An aspartate on a short helix marks our site, its negative charge standing out beside a stretch of small, nonpolar side chains. It belongs to a methyltransferase domain-containing protein from Actinomycetospora, and our binder is a nanobody. Nothing here has been made or tested: the structures and binding effects are all predictions.

The target, possibly one domain of the protein: MSDVLTFSREFVRSPWTTASPWPTSTAACDVALAPLPDHGDPVVLELGAGAGATSAVVQRRLGGRGRHLAVEVNPRLAAVLAARFPAVEVLRDDAVDALAGLAARGERVDLVVSTLPLSLAEDRGFLAAAGALLTPTGALTQVQHSWARLLPWARAAERALHEAFEEVVVSRTIWRNAPPATVTLARRPRR

The starting nanobody: QVQLQESGGGLEQAGDSLRLSCAASGLTFSKYSMGWFRQAPGKEREFVAYISAKRGNTYYTNSVKGRFTISRDNAKNTVYLQMNSLKPEDTAVYYCARISLRSVRGNAPFEFYWGQGTQVTVSS

Predicted structure:
């Protein structure tokens, strides 16, 4: 297993993934986790967990409640995640295969939190599959750089989200993130 | 189009081992996650084991963990279920399934393609 700092340095092209994620990452995570209830035993599915910046916030919010599944395709990052958070069910798979496995097992989730690339987020089949795993009151949130909304990918992703979900809302710009970020919330998956 | 044919079922004693095979027809077998399910008399079909397409990651229902092993051979378009330490409660028809995301809106967003099933009977 490689050094976590080495992985962080090699992948830092965006300030929001830097070694000090709490001040910046906490603000974005708070918005992305807004649909997470502070009661009961919710099931949280994290897509693209990386080294666990968002996972740490999810774990704190859950406080031992519910279940936390985290999907990370990179085996080294998945191993880091598993070592850092023993209570997290780490799925060392790509997101499509992980969703298929959850469906095969009959799993339902209350919140999907995604930091996956917008190109995957625009896939209607993927978004419909994620929606199908949600409970009726569940939600999906997608974190992205605010400047990414200027890219052609953003229009395609927004269309795909609206086709898959009845309610789609984009947050204000989160300036306390480096770089600034927005969060898209989707609820009530279409039947 | 997709055809899945299970084989290897039979009558076994408790504690014995048995290996099921599922031969798939189709040029894209390696692209799909595969699963084993079972249906005991009078019960609904239940999940047994799953193997992912890209990473080959495996998942098992709790009652079979440590006893059953799913594997795949993409060169032979075959998925296997090695069943060790068989128990009478493992008696069921075992089904192989290919699992994919549905590309067209309509029914459920996941497509399950089922085989014909193979009977496994375990006597005490």
């Amino acid at each position: 297993m490689s050094d976590v700092l080495t992985f962080s340095r090699e992948f830092v092209r965006s300030p929001w993934t830097t070694a000090s994620p709490w001040p910046t990452s906490t603000a974005a995570c708070d918005v992305a986790l807004a649909p997470l209830p502070d009661h009961g035993d919710p099931v949280v599915l994290e897509l693209g967990a990386g080294a666990g910046a968002t996972s740490a916030v999810v774990q704190r919010r859950l406080g031992g409640r519910g279940r936390h599944l985290a999907v990370e395709v990179n085996p080294r990052l998945a191993a880091v995640l598993a070592a850092r958070f023993p209570a997290v069910e780490v799925l060392r798979d790509d997101a499509v295969d992980a969703l298929a496995g959850l469906a095969a097992r009959g799993e339902r989730v209350d919140l999907v939190v995604s930091t996956l690339p917008l190109s995957l987020a625009e896939d209607r089949g993927f978004l419909a599959a994620a929606g199908a795993l949600l409970t009726p009151t569940g939600a999906l949130t997608q974190v992205q750089h605010s400047w990414a909304r200027l890219l052609p990918w953003a229009r395609a992703a927004e269309r795909a989200l609206h086709e898959a979900f009845e309610e789609v809302v984009v947050s204000r710009t989160i300036w306390r993130n480096a770089p600034p970020a927005t969060v898209t919330l989707a609820r009530r998956p279409r039947r | 189009q997709v055809q899945l044919q299970e084989s290897g079922g039979g009558l076994e004693q408790a504690g014995d081992s048995l290996r099921l095979s599922c031969a798939a027809s189709g040029l894209t077998f390696s692209k799909y996650s595969m699963g084993w399910f079972r249906q005991a008399p009078g019960k609904e079909r239940e999940f047994v084991a799953y193997i992912s397409a890209k990473r080959g990651n495996t998942y098992y229902t709790n009652s079979v963990k440590g006893r059953f092993t799913i594997s795949r051979d993409n060169a032979k378009n075959t998925v296997y279920l090695q069943m060790n330490s068989l128990k009478p409660e493992d008696t069921a028809v075992y089904y192989c399934a290919r699992i994919s995301l549905r590309s067209v809106r309509g029914n459920a967003p996941f497509e399950f393609y089922w085989g014909q099933g193979t009977q496994v009977t375990v006597s005490s």

Numbering is sequential along each chain, with no antibody scheme. Our aspartate is target Asp97. The nanobody's CDR2 loop meets it and nearby Asp93 and Asp94, while CDR3 covers the target's helical alanines, including Ala100, Ala104 and Ala129. Every swap is in the binder, and we compare each mutant with the parent sequence, the best design so far. The parent changes only when I say so.

## Mutant 1: S52G

S52G, in CDR2, is predicted to be tolerated. Serine hydrogen-bonds to target Asp93 and rests against Asp97, whereas glycine only grazes Asp97. The backbone of binder Ala53 gains a hydrogen bond to Asp97, which may compensate.

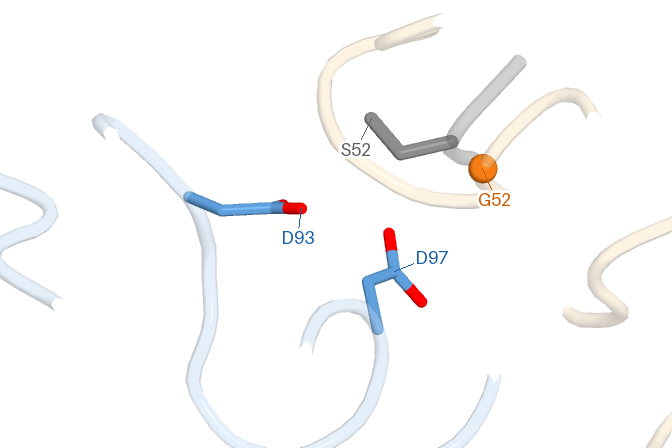
S52G beside target Asp93 and Asp97, with the old side chain in gray, the new in orange and target residues in blue. Only one of the repeated predictions is pictured each time, with dashes for its possible hydrogen bonds; the description keeps to bonds found in a majority of the models.

## Mutant 2: F112L

F112L, in CDR3, is strongly disfavored by the calculation. The phenylalanine lies against target Ala104, and leucine makes no lasting contact. Both are hydrophobic, so the ring's reach and flat face probably matter.

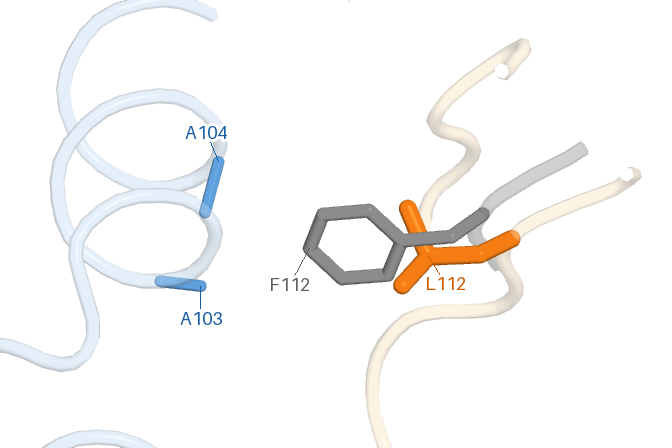
F112L with target Ala103 and Ala104.

## Mutant 3: S52G, R55Q, N57R, L101F

Combining S52G, R55Q, N57R and L101F gives a poorer predicted binder. In CDR3, Phe101 extends leucine's contact with target Val96 to Leu99, Phe126 and Ala129. In CDR2, Gln55 trades a hydrogen bond to the backbone of target Val73 for one to Arg92, while Gly52 and Arg57 give up their predecessors' bonds to target Asp93. That thinner polar network may outweigh the added packing, though we cannot blame any single swap.

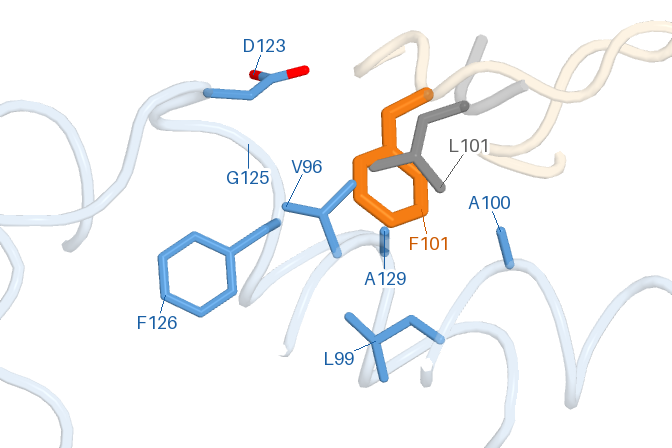
L101F among target Val96, Leu99, Phe126 and Ala129.

## Mutant 4: F110W

F110W, in CDR3, is predicted to be advantageous, and it enters the parent sequence. Both rings touch target Leu99, Ala100, Ala103 and Ala129, so there is no new partner to explain the gain. Alanines leave room for a large side chain, and tryptophan plausibly fills that room more completely.

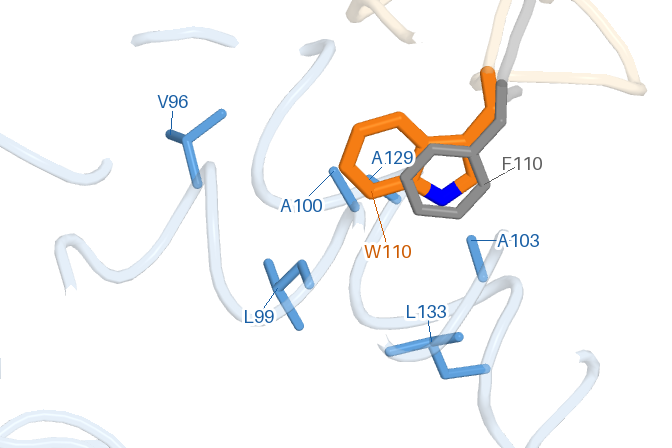
F110W with target Leu99, Ala100, Ala103 and Ala129.

## Mutant 5: R105P

With R105P, in CDR3, predicted binding is essentially unchanged. Neither this parent's arginine nor the proline holds on to the target, which probably explains why so drastic a swap matters so little. Binder Pro109 loses its contact with target Ala128 at no evident cost.

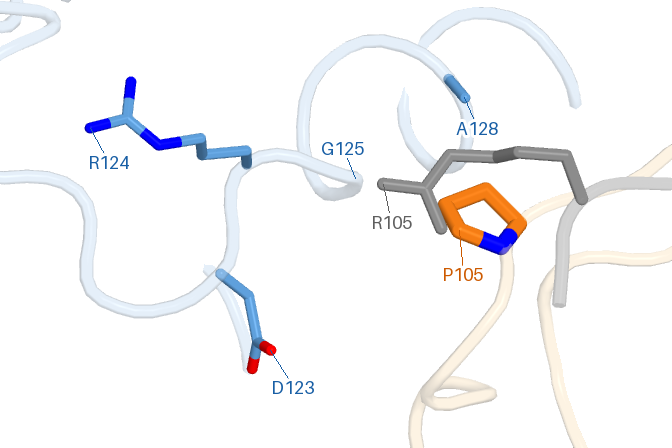
Binder swap R105P with target Asp123, Arg124, Gly125 and Ala128.

## Mutant 6: F112I

F112I is predicted to be severely damaging. Isoleucine, like leucine, fails to keep the phenylalanine's contact with target Ala104. Again, it seems that a shorter, branched hydrophobe cannot stand in for the ring.

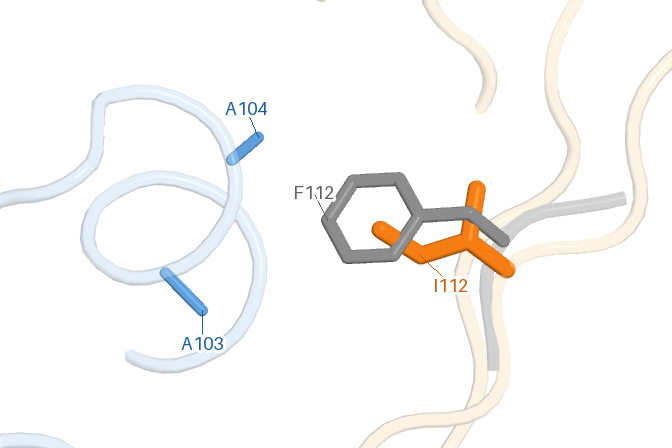
F112I with target Ala103 and Ala104.

## Mutant 7: N57Y

N57Y, in CDR2, makes a much poorer predicted binder. Asparagine hydrogen-bonds to target Asp93 and the backbone of Arg92, while tyrosine merely brushes them. Binder Arg55 also lets go of target Val73 and Asp93, and binder Leu101 of Val96. The ring appears too bulky for this close polar fit.

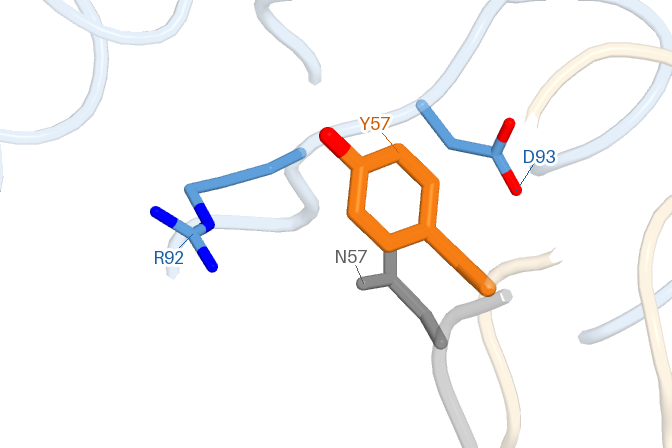
N57Y beside target Arg92 and Asp93.

## Mutant 8: P109G

The calculation favors P109G, in CDR3, and we carry it forward. Proline sits against target Ala128, Ala129 and Ala132, and glycine keeps only a light touch on the latter two. But the neighbors gain: binder Ala108 reaches target Ala128, binder Leu101 reaches Asp123, and binder Lys54 forms a salt bridge with Glu122. Glycine's flexibility may let the loop settle more comfortably.

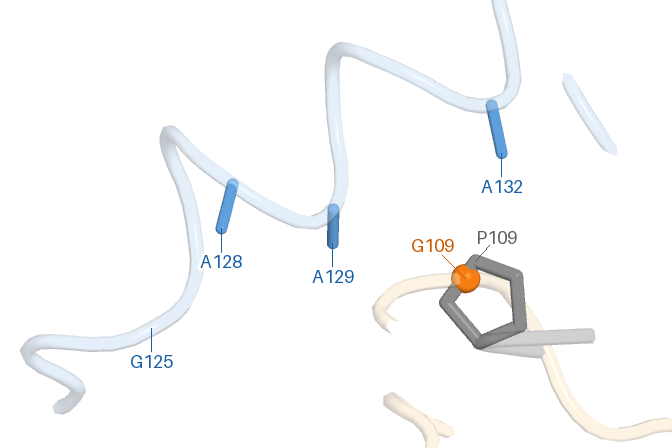
P109G with target Ala128, Ala129 and Ala132.

## Mutant 9: R55L

R55L, in CDR2, is neutral in the calculation. Arginine hydrogen-bonds to the backbone of target Arg92, but also brings two positive charges together. Leucine removes both bond and repulsion while still lying against Arg92 and Asp93, so the effects may cancel.

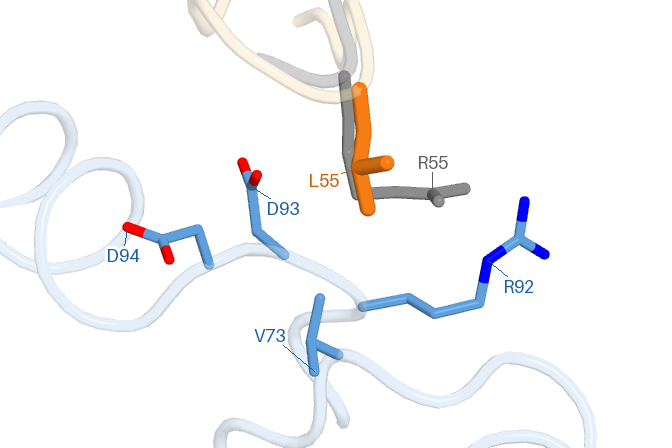
R55L near target Arg92 and Asp93.

## Mutant 10: S33Y

S33Y, in CDR1, is heavily disfavored by the calculation. Serine's hydrogen bond to target Asp97 gives way to a ring pressed against Val96, Asp97 and Ala100. Meanwhile, binder Ile99 loses target Ala100 and binder Leu101 loses Val96. Tyrosine seems to win its contacts by displacing its neighbors.

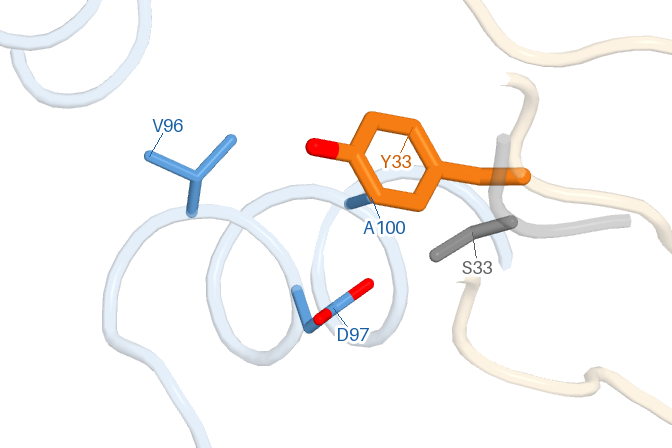
S33Y with target Val96, Asp97 and Ala100.

## Mutant 11: Y50V, S52N, G106R, N107F

Together, Y50V, S52N, G106R and N107F are predicted to be damaging. In CDR2, Tyr50 hydrogen-bonds to the target backbone at Asp97 and Gly101; valine has no hydroxyl and touches Ala104 instead. Asn52 adds bonds to target Asp93 and Asp97. In CDR3, where the old residues hardly reach the target, Phe107 meets its Arg191, but Arg106 approaches the like charge of its Arg190. That repulsion and the missing tyrosine are both plausible causes.

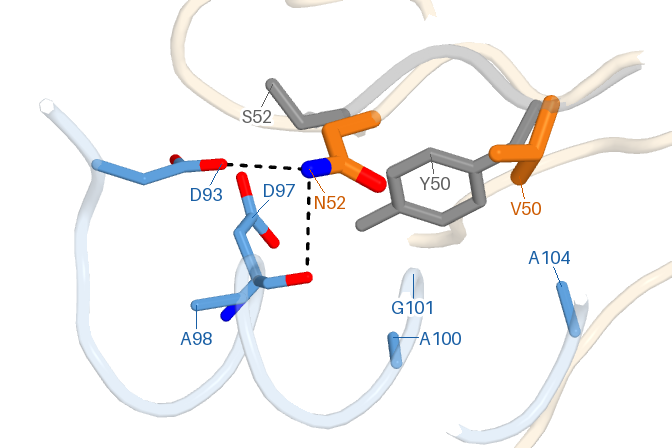
Y50V and S52N with target Asp93, Asp97, Gly101 and Ala104.

## Mutant 12: Y59W

Y59W, in CDR2, is predicted to be tolerated, with no clear gain. Either ring rests on target Leu91 and Arg105, so the larger one apparently finds nothing more to grip.

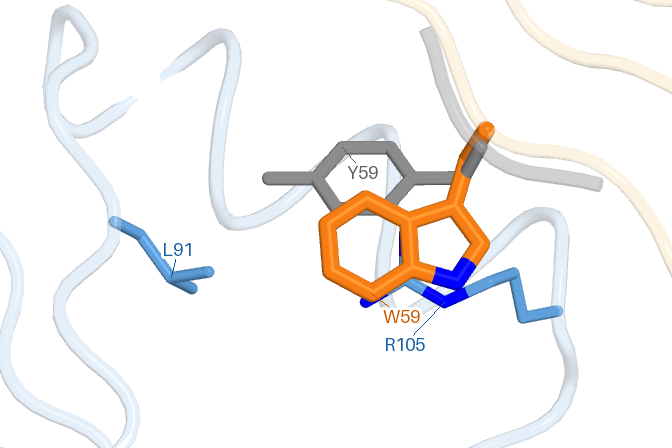
Y59W against target Leu91 and Arg105.

## Mutant 13: S33H

S33H yields a poorer predicted binder, though the drop is smaller than with tyrosine. Histidine replaces serine's hydrogen bond to target Asp97 with packing against Asp97 and Ala100. Binder Leu101 again loses target Val96, and binder Lys54 loses Glu122. A rigid ring may be hard to accommodate here.

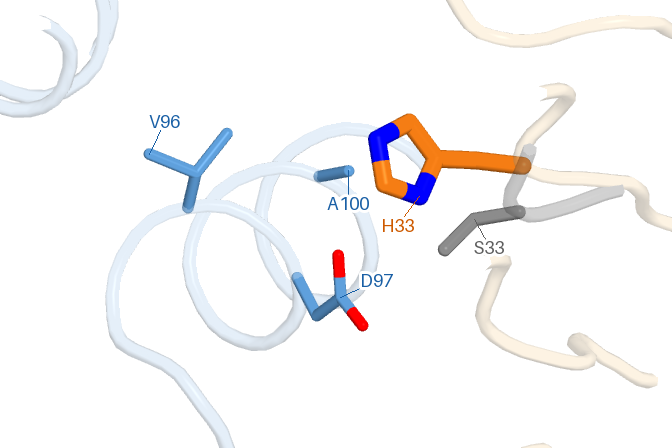
S33H with target Val96, Asp97 and Ala100.

## Mutant 14: S33K, R55L, N57S, L101F

The set S33K, R55L, N57S and L101F is favored by the calculation, and it becomes the parent sequence. Lys33 forgoes serine's hydrogen bond and lies along target Val96, Asp97 and Ala100. Unlike the rings, it can bend, and its charge may suit the acidic surroundings, although no salt bridge appears.

Leu55 sheds the repulsion with target Arg92. Ser57 keeps asparagine's bond to that residue's backbone, but only packs against Asp93. Phe101 leaves leucine's partners, target Val96, Asp123 and Phe126, for Ala128 and Ala129. The credit belongs to the group, since R55L alone was neutral and the others are untried singly.

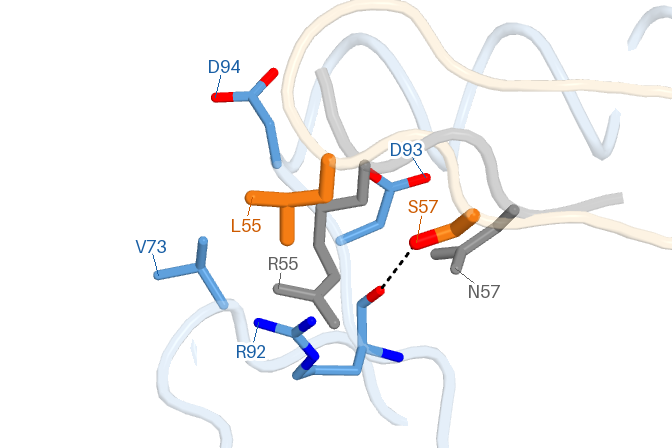
R55L and N57S near target Arg92 and Asp93.

## Mutant 15: Y50S, F101I, W110Q, F112H

Y50S, F101I, W110Q and F112H together make a far poorer predicted binder. The pose shifts, and Ser50 retains none of tyrosine's contacts. Ile101 trades target Ala128 for Ala100, and His112 only skims Ala104. In the parent, Trp110 now also reaches target Leu133 and hydrogen-bonds to the backbone of Ala129; glutamine keeps only Ala103. Stripping so much hydrophobic ring surface at once probably unseats the binder from the helices.

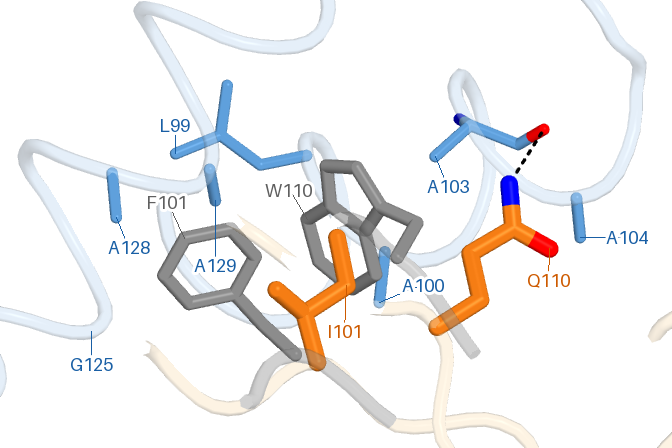
W110Q and F101I with target Leu99, Ala100, Ala103, Ala128 and Ala129.

## Mutant 16: A53Y, S57N, F101I, G106D

The calculation disfavors A53Y, S57N, F101I and G106D in combination. In CDR2, Tyr53 adds packing against target Asp97, and Asn57 restores a bond to Asp93. Ile101 exchanges target Ala128 for Val96, Asp123 and Phe126, while Asp106 loses glycine's faint contact with target Arg191. Binder Trp110 slips off target Leu133, and binder Ile99 off Ala104. With gains and losses so mixed, the contacts offer no clear explanation.

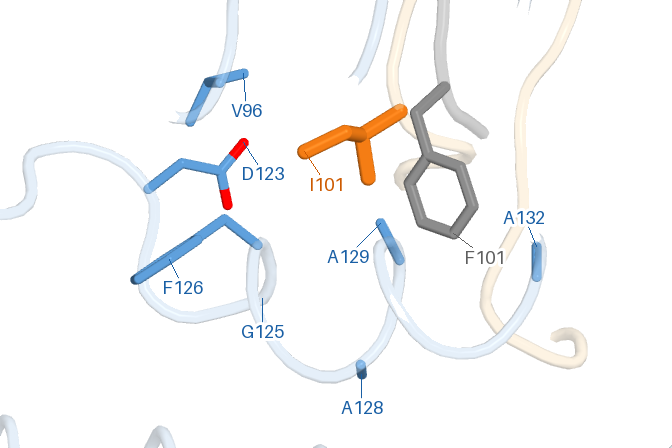
F101I among target Val96, Asp123, Phe126, Ala128 and Ala129.

## Mutant 17: S52D, Y59R, G106S, N107P

S52D, Y59R, G106S and N107P are jointly predicted to be very damaging. No reliable bound arrangement emerges, so we can reason only from the parent. There, Ser52 touches target Asp93 and Asp97, and Tyr59 grazes target Arg105, so both swaps could bring like charges together. Binder Gly106 and Asn107 contribute little contact, but replacing them might reshape CDR3.

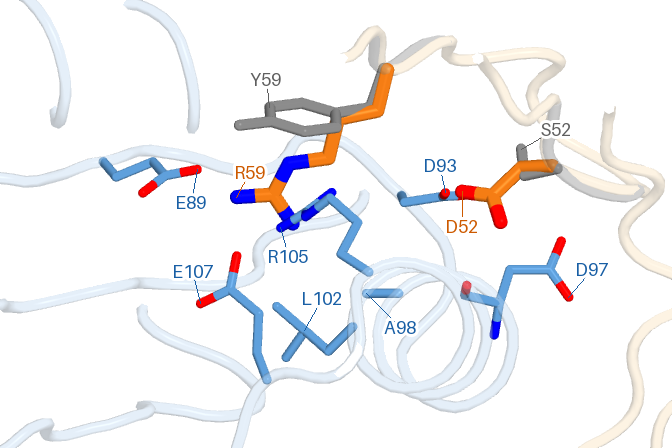
Y59R and S52D, overlaid on the parent's pose, with target Asp93, Asp97 and Arg105.

## Mutant 18: F101Y

F101Y leaves predicted binding about where it was, and the parent sequence stands. Both rings cover target Ala128 and Ala129, and the added hydroxyl finds no evident partner.

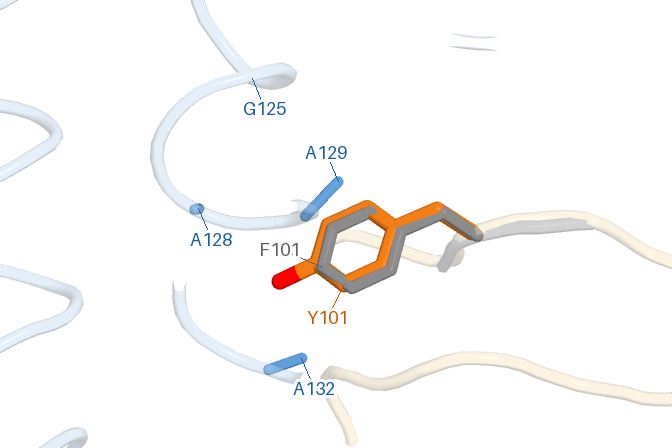
F101Y with target Ala128 and Ala129.

## What the target asks of a binder

Our best design is mutant 14, carrying S33K, R55L, N57S, L101F, P109G and F110W. It is a far better predicted binder than the starting nanobody, and its interface is modelled with confidence.

Its sequence: QVQLQESGGGLEQAGDSLRLSCAASGLTFSKYKMGWFRQAPGKEREFVAYISAKLGSTYYTNSVKGRFTISRDNAKNTVYLQMNSLKPEDTAVYYCARISFRSVRGNAGWEFYWGQGTQVTVSS

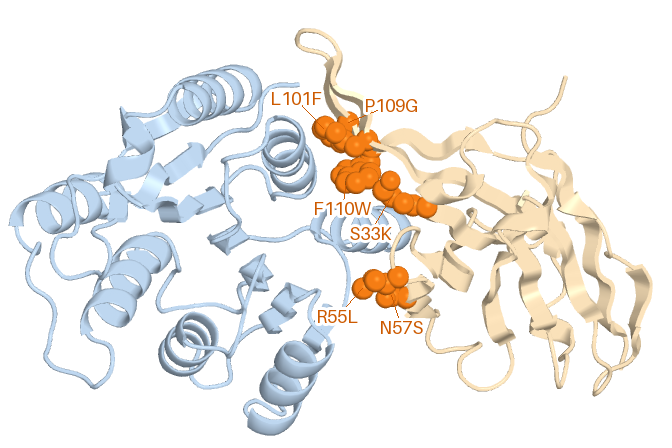
The final complex, with the target in pale blue, the binder in pale orange and side chains that differ from the start as orange spheres.

Over the target's alanine-rich helices, the predictions favor broad aromatic side chains: binder Trp110 across Leu99, Ala100, Ala103 and Ala129, binder Phe112 on Ala104, and phenylalanine or tyrosine at binder position 101, over Ala128 and Ala129. Glycine is preferred to proline at binder position 109. Framework Phe37 and Phe47 also cover target Ala104, though neither was varied.

Around target Arg92, Asp93, Asp94 and Asp97, the favored design uses small hydrogen-bonding residues at binder positions 52 and 57, a salt bridge from Lys54, and Tyr50 bonded to the helix backbone. Flexible Lys33 fits too, with support only from a combined mutant. Binder positions 55, 59 and 105 accept the single swaps tried.

The predictions argue against branched aliphatic residues at binder position 112, rings at 33 and tyrosine at 57. More tentatively, they discourage removing Tyr50 or placing like charges beside the target's aspartates and arginines.